Variants of an antibody Fv against a betaproteobacterial XRE-family transcriptional regulator

The starting design is a 225-residue antibody Fv that sits against a helical surface of a transcriptional regulator from Betaproteobacteria containing an XRE-family HTH domain. Every structure and binding outcome described here is computed rather than measured.

Target: MSPFATAFRDLRVFCGMRQADFAAKLGYEQSYISAIELGKGPPGGEFIDRINERLQLSDTWEARLRAALDESQRKIILPVGASEDMYKLFNELRRQVDTLRPVQLELMQIALRLPDTLTTAQLPPALPPRRQGPMGKKKPA

Starting design: VH: EVTLKESGPALVKPTQTLTLTCTFSGFSLTTKFMGVGWIRQPPGKALEWLANIYYNDKKDYNPSLKNRLTISKDTSKNQVVLTMTNMDPVDTATYYCARLTADIDDVWGQGTMVTVSS VL: DIQMTQSPSSLSASVGDRVTITCLASEDIFSFLAWYQQKPGKAPKLLIYAADKLQSGVPSRFSGSGSGTDYTLTISSLQPEDFATYYCQQFVDTPGTFGGGTKVEIK

Backbone model:
């Protein structure tokens, strides 16, 4: 289940609506609403604009839907000028995507957060590099 | 750095109108999802939400106090003003303003104590 | 209005103890729950947002969990500086109601 599918279904339940009524309120066919709730391809940001026009979303719900949409992208496009190491990493990830275990995902997420601690570290010459230190802007949980 | 500071009278007589000003820095009320809220706390008691004002000038009031509260903003001065009419001794409390980010009170002012007494 | 029932209203615990505080909503709040710490004479400080997300600068001994109507704040190893009153708040709907608070006393 994609993060957007979950957030979108939760919005419908919060509104107290069945899928058919929700689809009618938003101006879509029920089959389209059902597909979104099943996680079949995230819509574009314009879909959230449509929801806001029809439902007058609170800032809380709009922010949740937009964050969930950002986390529901099924395509990851390497940036122009990506390094050879970035290509190697992403293609190894692509080859393993169906076999990754939860612990591997957790370790990769931790590794992505390390730059805030490792870039300020000072090591004695006789020890392997390891690091930490306060950084300016901090990441959410 | 985001900061908020409450200002207004420390003492108000019953029936008078309280006017509180929240002056803030480090963010703008023109930014999407931003807002400022007012919360009060009577001595030794729980927090009570009063009102919110948002970047798009939407305003929300505590229904039990709706007829007594008015909230407004001046985005050029980074200020939000709360007015509360017909003050009573039960309204004695510390009054806080806080930044709202998507309706979460993520940064609070230090608070200002308002005593309502003759 | 969504009622937020917080328990216990107070507790005493020793340094190093695991402490849990619960917050029950009168209806589903879809994880739109925040936890605040308030020390005497100070403004509240945000600890946890969206039920389980740790605010920047908050020690990792604090964690949040729960869904639906039932939410929990956990302090895994209580420290002397954790003496405070803790509040939950729902922000799914207006008014954003607070729990009654839980006073945590050391020893």
């Amino acid at each position: 289940m994609s993060p957007f599918a979950t957030a979108f279904r939760d919005l419908r339940v919060f509104c107290g609506m069945r899928q058919a009524d929700f689809a009618a309120k938003l101006g879509y066919e029920q089959s389209y609403i059902s597909a979104i709730e099943l996680g079949k391809g995230p819509p574009g940001g314009e879909f959230i604009d449509r929801i806001n026009e029809r439902l007058q979303l609170s800032d809380t719900w709009e922010a949740r839907l937009r964050a969930a949409l950002d986390e529901s992208q099924r395509k990851i496009i390497l940036p122009v000028g990506a390094s050879e190491d970035m290509y190697k990493l992403f293609n190894e990830l692509r080859r393993q995507v169906d076999t990754l275990r939860p612990v591997q995902l957790e370790l990769m997420q931790i590794a992505l957060r390390l730059p805030d601690t490792l870039t300020t570290a000072q090591l004695p010459p006789a020890l392997p590099p390891r690091r930490q230190g306060p950084m300016g802007k901090k990441k959410p949980a | 750095e985001v900061t908020l500071k409450e200002s207004g009278p420390a003492l108000v007589k019953p029936t008078q109108t309280l006017t509180l000003t929240c002056t803030f820095s480090g963010f703008s009320l023109t930014t999407k999802f931003m807002g400022v809220g007012w919360i009060r706390q009577p001595p030794g008691k729980a927090l009570e939400w009063l009102a919110n004002i948002y970047y798009n000038d939407k305003k929300d009031y505590n229904p039990s106090l709706k007829n007594r509260l008015t909230i407004s903003k001046d985005t050029s001065k980074n200020q939000v003003v709360l007015t509360m009419t017909n003050m009573d001794p039960v309204d004695t409390a510390t009054y806080y303003c806080a930044r709202l980010t998507a309706d979460i009170d993520d940064v609070w002012g230090q608070g200002t104590m308002v005593t309502v007494s003759s | 209005d969504i009622q937020m029932t917080q328990s216990p209203s107070s507790l005493s615990a020793s340094v190093g103890d695991r402490v849990t505080i619960t917050c029950l909503a009168s209806e589903d709040i879809f994880s739109f729950l925040a936890w605040y710490q308030q020390k005497p004479g100070k403004a509240p400080k945000l600890l946890i947002y969206a039920a389980d997300k740790l605010q920047s600068g908050v020690p990792s001994r604090f964690s949040g969990s729960g869904s639906g109507t039932d939410y929990t704040l956990t302090i895994s190893s209580l420290q002397p500086e954790d003496f405070a009153t803790y509040y939950c708040q729902q922000f799914v709907d207006t008014p954003g109601t607070f729990g009654g608070g839980t006073k945590v006393e050391i020893k």

Numbering is sequential along each chain, and binder residues are marked VH or VL. VL F30, F32, F91 and V92 together cover target D10, V13, F14, T60, W61 and R64. VH F33 lies across target D59, E62 and A63, while VH D103 hydrogen-bonds to target T60. VH K32 forms a salt bridge with target E62, close to the like charge of target R66. Each variant is made from the best design so far, called the incumbent.

The first variant, VL V92Y, replaces a valine resting against target F14 and W61. Its predicted effect on binding, judged against the starting design, is a large reduction. No reliable pose emerges, possibly because a tyrosine ring is too large for the space beside these aromatics.

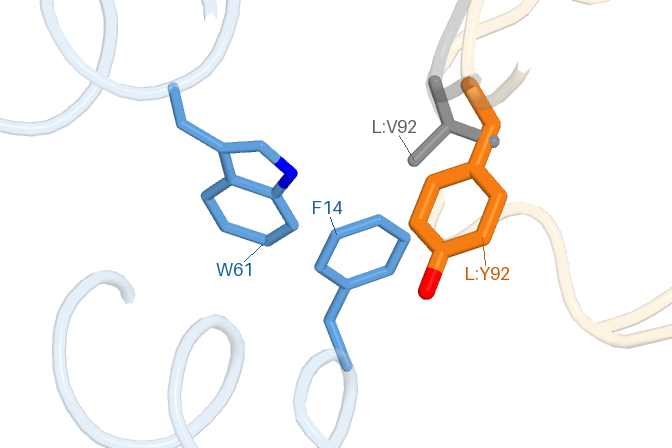
VL V92Y is overlaid on the earlier pose, with the old side chain gray, the new one orange, and target F14 and W61 blue. Each close-up shows one of several predicted models, with close polar atoms joined by dashes; the text follows the consensus of the predictions, so the two can differ.

VL F91Y adds a hydroxyl to a residue that touches target T60 and hydrogen-bonds to it through the backbone. The variant's modelled binding greatly underperforms the incumbent's. The complex is too uncertain to show why so small a change costs so much.

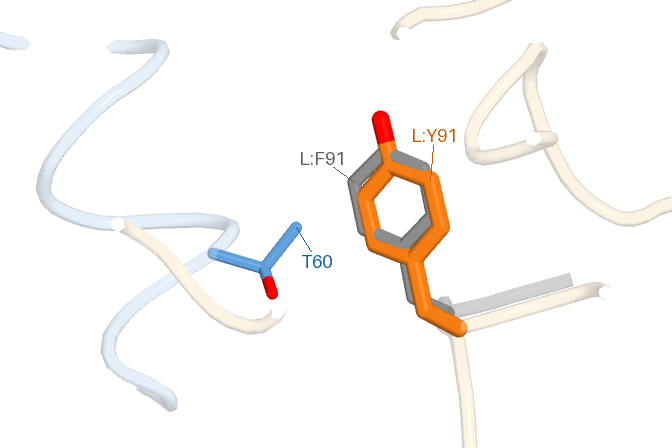
VL F91Y is overlaid on the earlier pose beside target T60.

VH Y54R and VH D103L replace a tyrosine grazing target D59 and the aspartate bonded to target T60. Predicted affinity, with the incumbent as reference, decreases sharply. The binder cannot be placed reliably. Leucine cannot form the aspartate's hydrogen bond, but either mutation could be responsible.

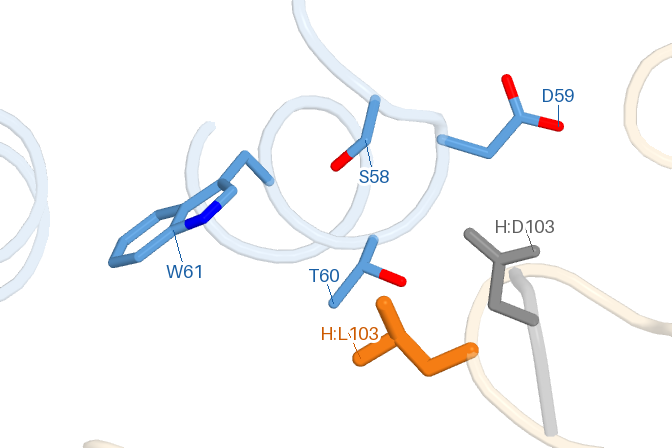
VH D103L is overlaid on the earlier pose near target S58, D59, T60 and W61.

VH D103I changes the same partner of target T60, together with VL S56I at a position lacking steady target contact. The computed effect on binding is a large reduction. The pose is unresolved, and a branched hydrophobe may fit poorly at VH 103, although that mutation is not isolated.

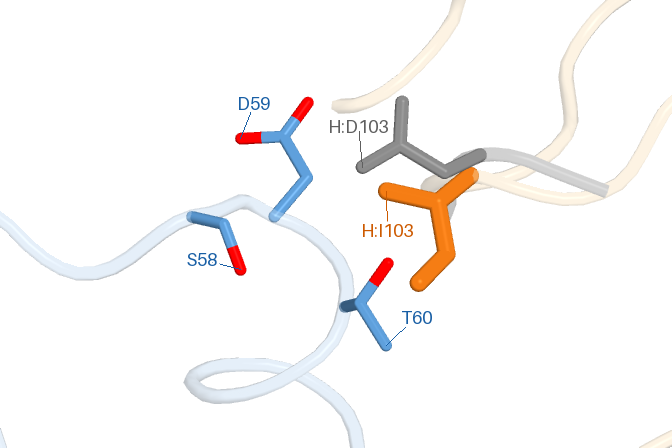
VH D103I is overlaid on the earlier pose near target S58, D59 and T60.

The next variant combines VH Y55P, VL F32Y and VL L54K. VH Y55 brushes target D59, VL F32 lies against target T60, W61 and R64, and VL L54 has no consistent contact. Predicted binding falls far short of the incumbent's, with no dependable pose. Proline might distort its loop, or the added hydroxyl might disturb close packing.

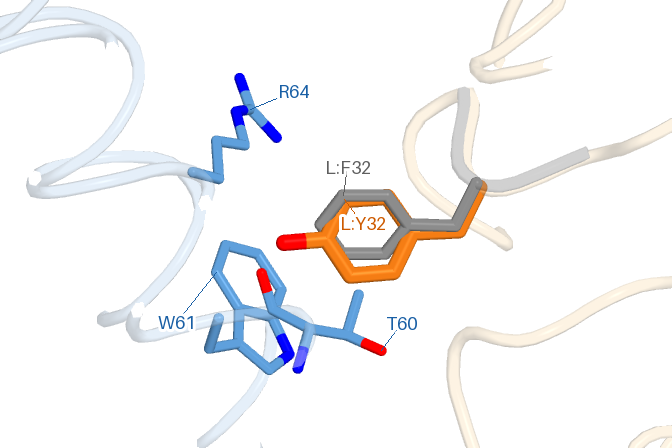
VL F32Y is overlaid on the earlier pose beside target T60, W61 and R64.

VL F91Y, at the contact with target T60, is now paired with VL D93V, where the aspartate has no steady target partner. Predicted affinity increases, and this variant becomes the incumbent. The pose shifts, with VL Y91 keeping the packing and backbone hydrogen bond to target T60 while VL V93 meets target F14. Since VL F91Y alone fares badly, VL D93V makes the difference in this background, plausibly through the added contact.

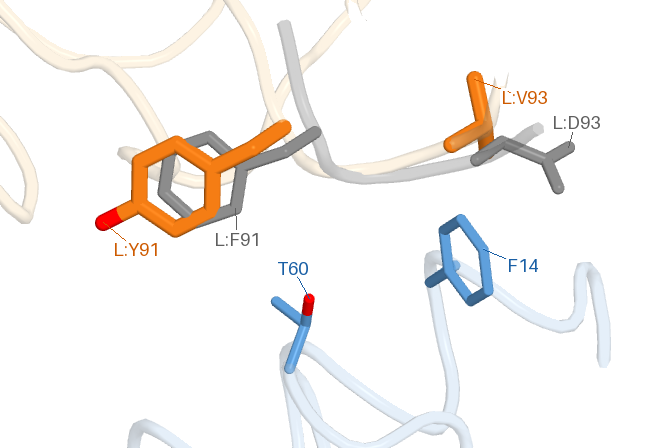
VL F91Y and VL D93V are shown with target F14 and T60.

VH Y54R, VH D103Y and VL V92Y come next. In the incumbent, these positions respectively graze target D59, hydrogen-bond to the backbone and side chain of target T60, and touch target F14. The modelled effect on binding is a large reduction, and no clear pose results. VL V92Y, already costly alone, is a plausible contributor.

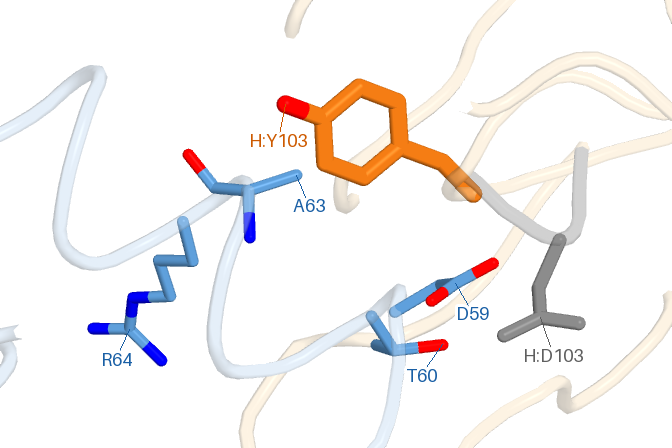
VH D103Y is overlaid on the earlier pose near target D59, T60, A63 and R64.

VH D103S shortens the side chain bonded to target T60, while VL F32W enlarges the ring against target T60, W61 and R64. The variant's predicted binding greatly underperforms the incumbent's. Its placement is uncertain. Tryptophan may crowd the site, but its effect cannot be separated from that of the serine.

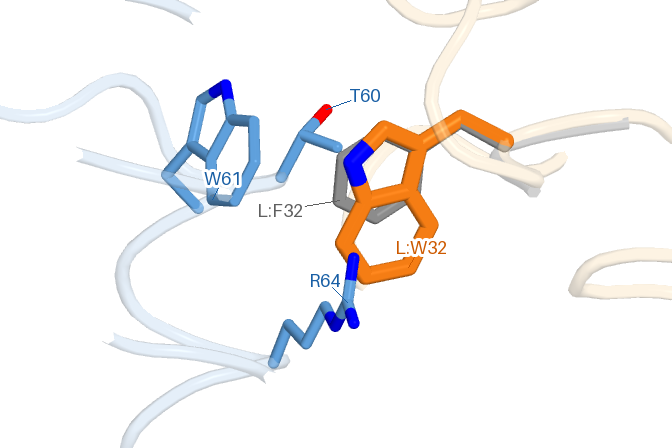
VL F32W is overlaid on the earlier pose beside target T60, W61 and R64.

VH K32R alters the lysine paired with target E62. It comes with VL F30P, which replaces a residue covering target D10, V13, F14 and W61 and bonding through its backbone to target R64. Expected affinity decreases steeply, and the pose is unresolved. Loss of the broad aromatic contact is a likely contributor.

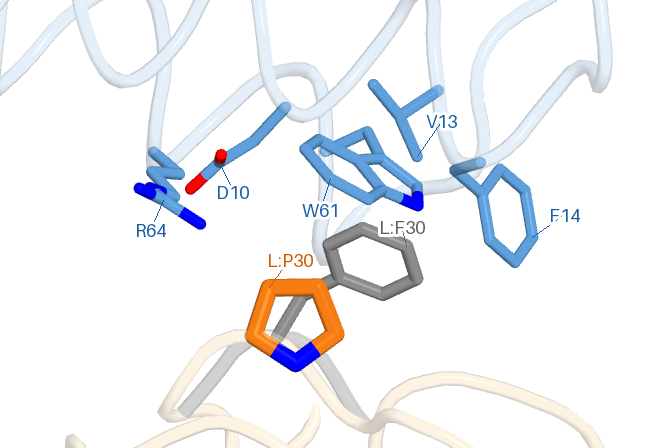
VL F30P is overlaid on the earlier pose among target D10, V13, F14, W61 and R64.

VL F30L alone exchanges that same ring for a smaller aliphatic side chain. The predicted effect on binding, judged against the incumbent, is a large reduction. New contacts cannot be assigned reliably, but the result suggests that hydrophobicity alone is insufficient and that the patch favors phenylalanine's flat shape.

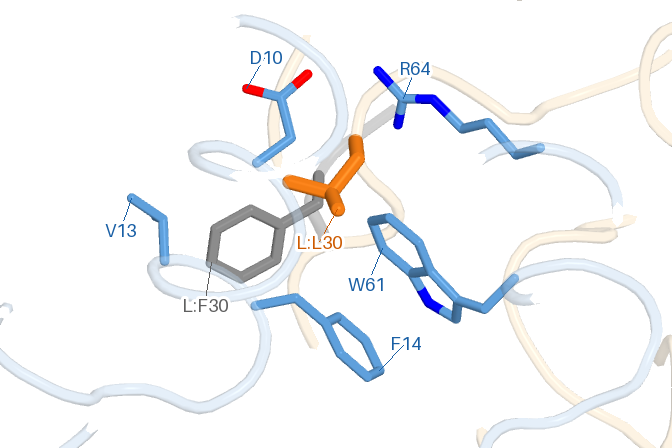
VL F30L is shown with target D10, V13, F14, W61 and R64.

VH Y55W enlarges a residue that only skims target D59. Modelled binding falls far below the incumbent's, without a trustworthy pose. The slight original contact does not explain a loss of this size.

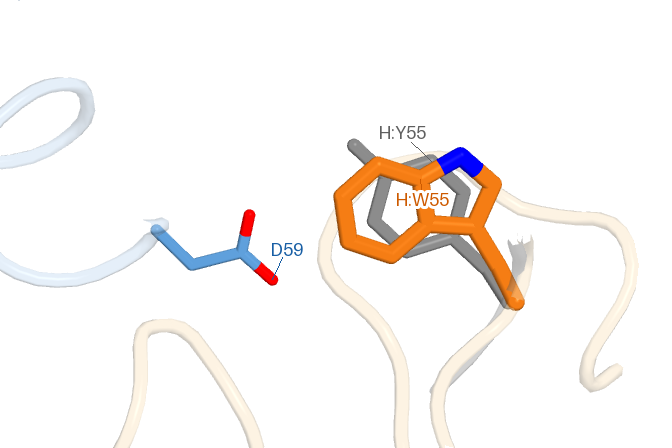
VH Y55W is overlaid on the earlier pose beside target D59.

VL Y91T and VL V92D change neighbors that contact target T60 and F14, respectively. Computed affinity decreases greatly, and the binder has no well-defined placement. Removing a ring and putting a charge beside a hydrophobic surface could both contribute.

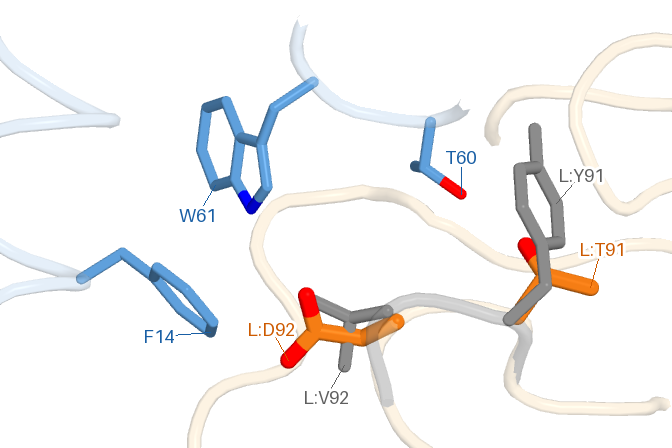
VL Y91T and VL V92D are overlaid on the earlier pose near target F14, T60 and W61.

VH D103G removes the side chain that hydrogen-bonds to target T60. The predicted effect on binding is an improvement, and the mutation is carried forward. Glycine only grazes target T60, and VL Y91 also loses its backbone hydrogen bond to that residue, so the contacts do not explain the gain. Glycine may allow a loop conformation less accessible to the other residues tried here.

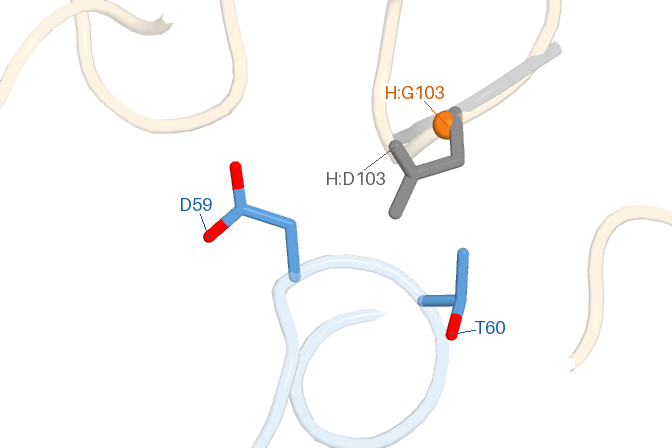
VH D103G is shown with target D59 and T60.

VH Y54N, VL V93D and VL G96F are made together. VH Y54 lightly touches target D59, VL V93 rests on target F14, and VL G96 has no regular contact. The variant's predicted binding outperforms the incumbent's, and all three mutations are kept. VH N54 hydrogen-bonds to target D59, the restored VL D93 retains the contact with target F14, and VL F96 has no steady target partner. Asparagine's amide suits a carboxylate, but no single mutation can be credited.

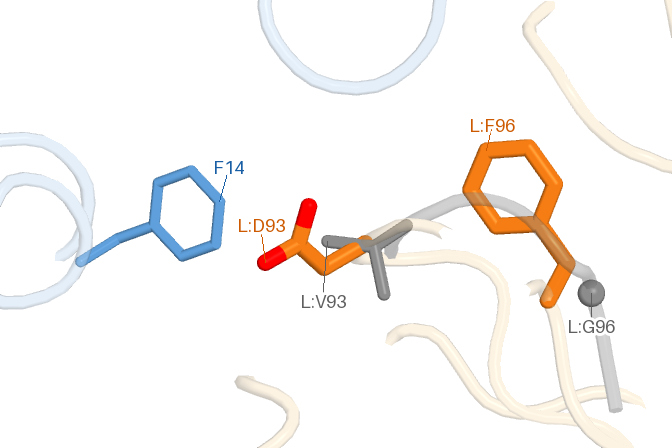
VL V93D and VL G96F are shown with target F14.

VH K32R, VH Y55P and VL F30M replace the lysine paired with target E62, a tyrosine skimming target D59 and E62, and the ring on the patch around target F14. Predicted affinity, with the incumbent as reference, decreases sharply. No reliable pose is found. Flexible methionine may substitute poorly for the ring, although the other mutations could also matter.

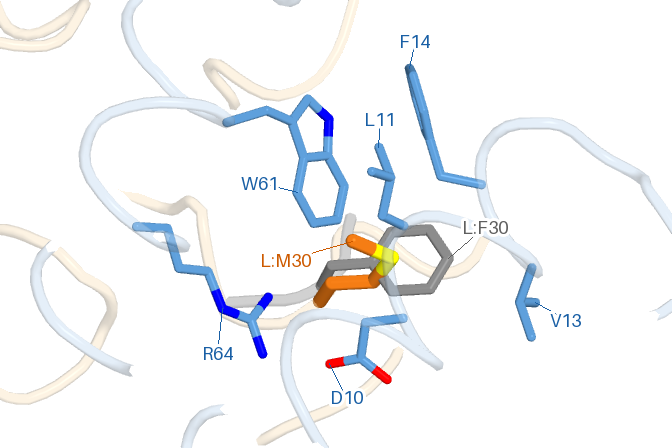
VL F30M is overlaid on the earlier pose among target D10, L11, V13, F14, W61 and R64.

VH D105S changes a CDR-H3 aspartate with no persistent target contact. The computed effect on binding is a large reduction, and the pose becomes uncertain. Direct contacts offer no explanation, though the aspartate may support the loop's shape.

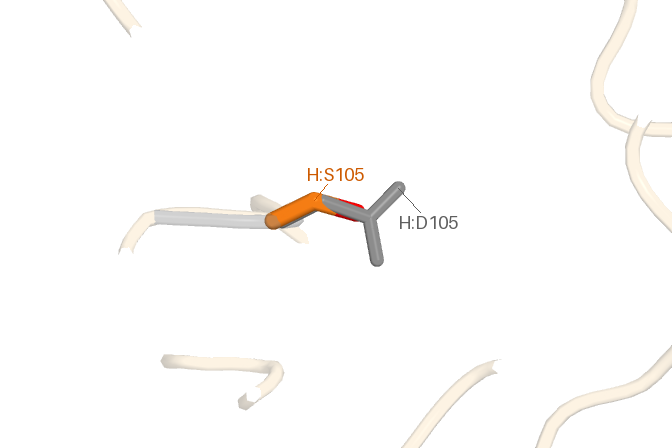
VH D105S is overlaid on the earlier pose, with no target residue close enough to draw.

VH A102R replaces an alanine whose backbone hydrogen-bonds to target T60, and VL F30W enlarges the ring on target D10, V13, F14 and W61. The variant's modelled binding greatly underperforms the incumbent's. VL W30 keeps those contacts and the backbone bond to target R64, while VH R102 trades its hydrogen bond for contact with target A63. VL V92 also loses target W61, and VL D93 loses target F14, suggesting that added bulk at either mutated position displaces CDR-L3.

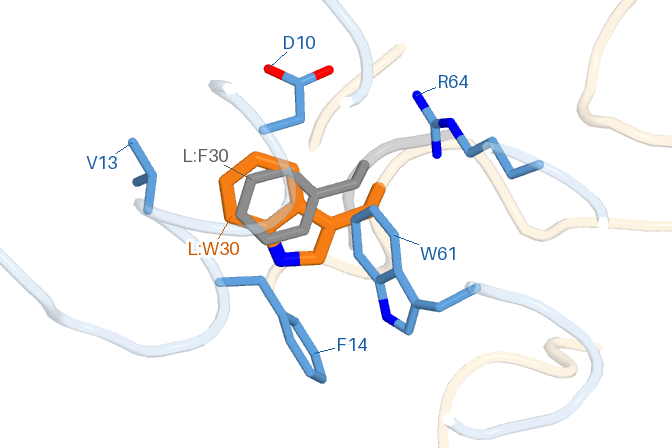
VL F30W is shown with target D10, V13, F14, W61 and R64.

The best design overall carries VH Y54N, VH D103G, VL F91Y and VL G96F, with VL 93 back at its original aspartate. Its predicted binding is far better than that of the starting design, and its modelled interface is moderately confident.

Final design: VH: EVTLKESGPALVKPTQTLTLTCTFSGFSLTTKFMGVGWIRQPPGKALEWLANINYNDKKDYNPSLKNRLTISKDTSKNQVVLTMTNMDPVDTATYYCARLTAGIDDVWGQGTMVTVSS VL: DIQMTQSPSSLSASVGDRVTITCLASEDIFSFLAWYQQKPGKAPKLLIYAADKLQSGVPSRFSGSGSGTDYTLTISSLQPEDFATYYCQQYVDTPFTFGGGTKVEIK

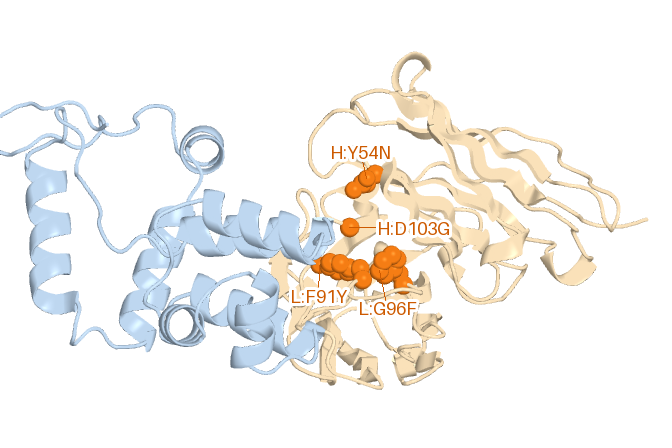
The final complex shows the target in pale blue and the binder in pale orange, with side chains that differ from the start as orange spheres.

Against this target, the predictions favor a closely fitted, largely hydrophobic VL surface. Phenylalanine at VL 30 covers target D10, V13, F14 and W61, and another at VL 32 meets target T60, W61 and R64. A compact valine at VL 92 fits against target F14 and W61. Tyrosine at VL 91 contacts target T60, but appears in improved designs only where VL 93, as valine or aspartate, reaches target F14.

In VH, the favored arrangement has lysine at 32 opposite target E62, phenylalanine at 33 across target D59, E62 and A63, and a short hydrogen-bond donor at 54 facing target D59. Near target T60, it has small residues, with alanine at VH 102 bonding through its backbone and glycine at VH 103.

The predictions argue most directly against leucine at VL 30, tyrosine at VL 92, VL F91Y on its own, tryptophan at VH 55 and serine at VH 105. Other replacements of VL F30, larger rings at VL 32, and bulky residues at VH 102 or 103 also appear best avoided, although that evidence comes only from combined mutations.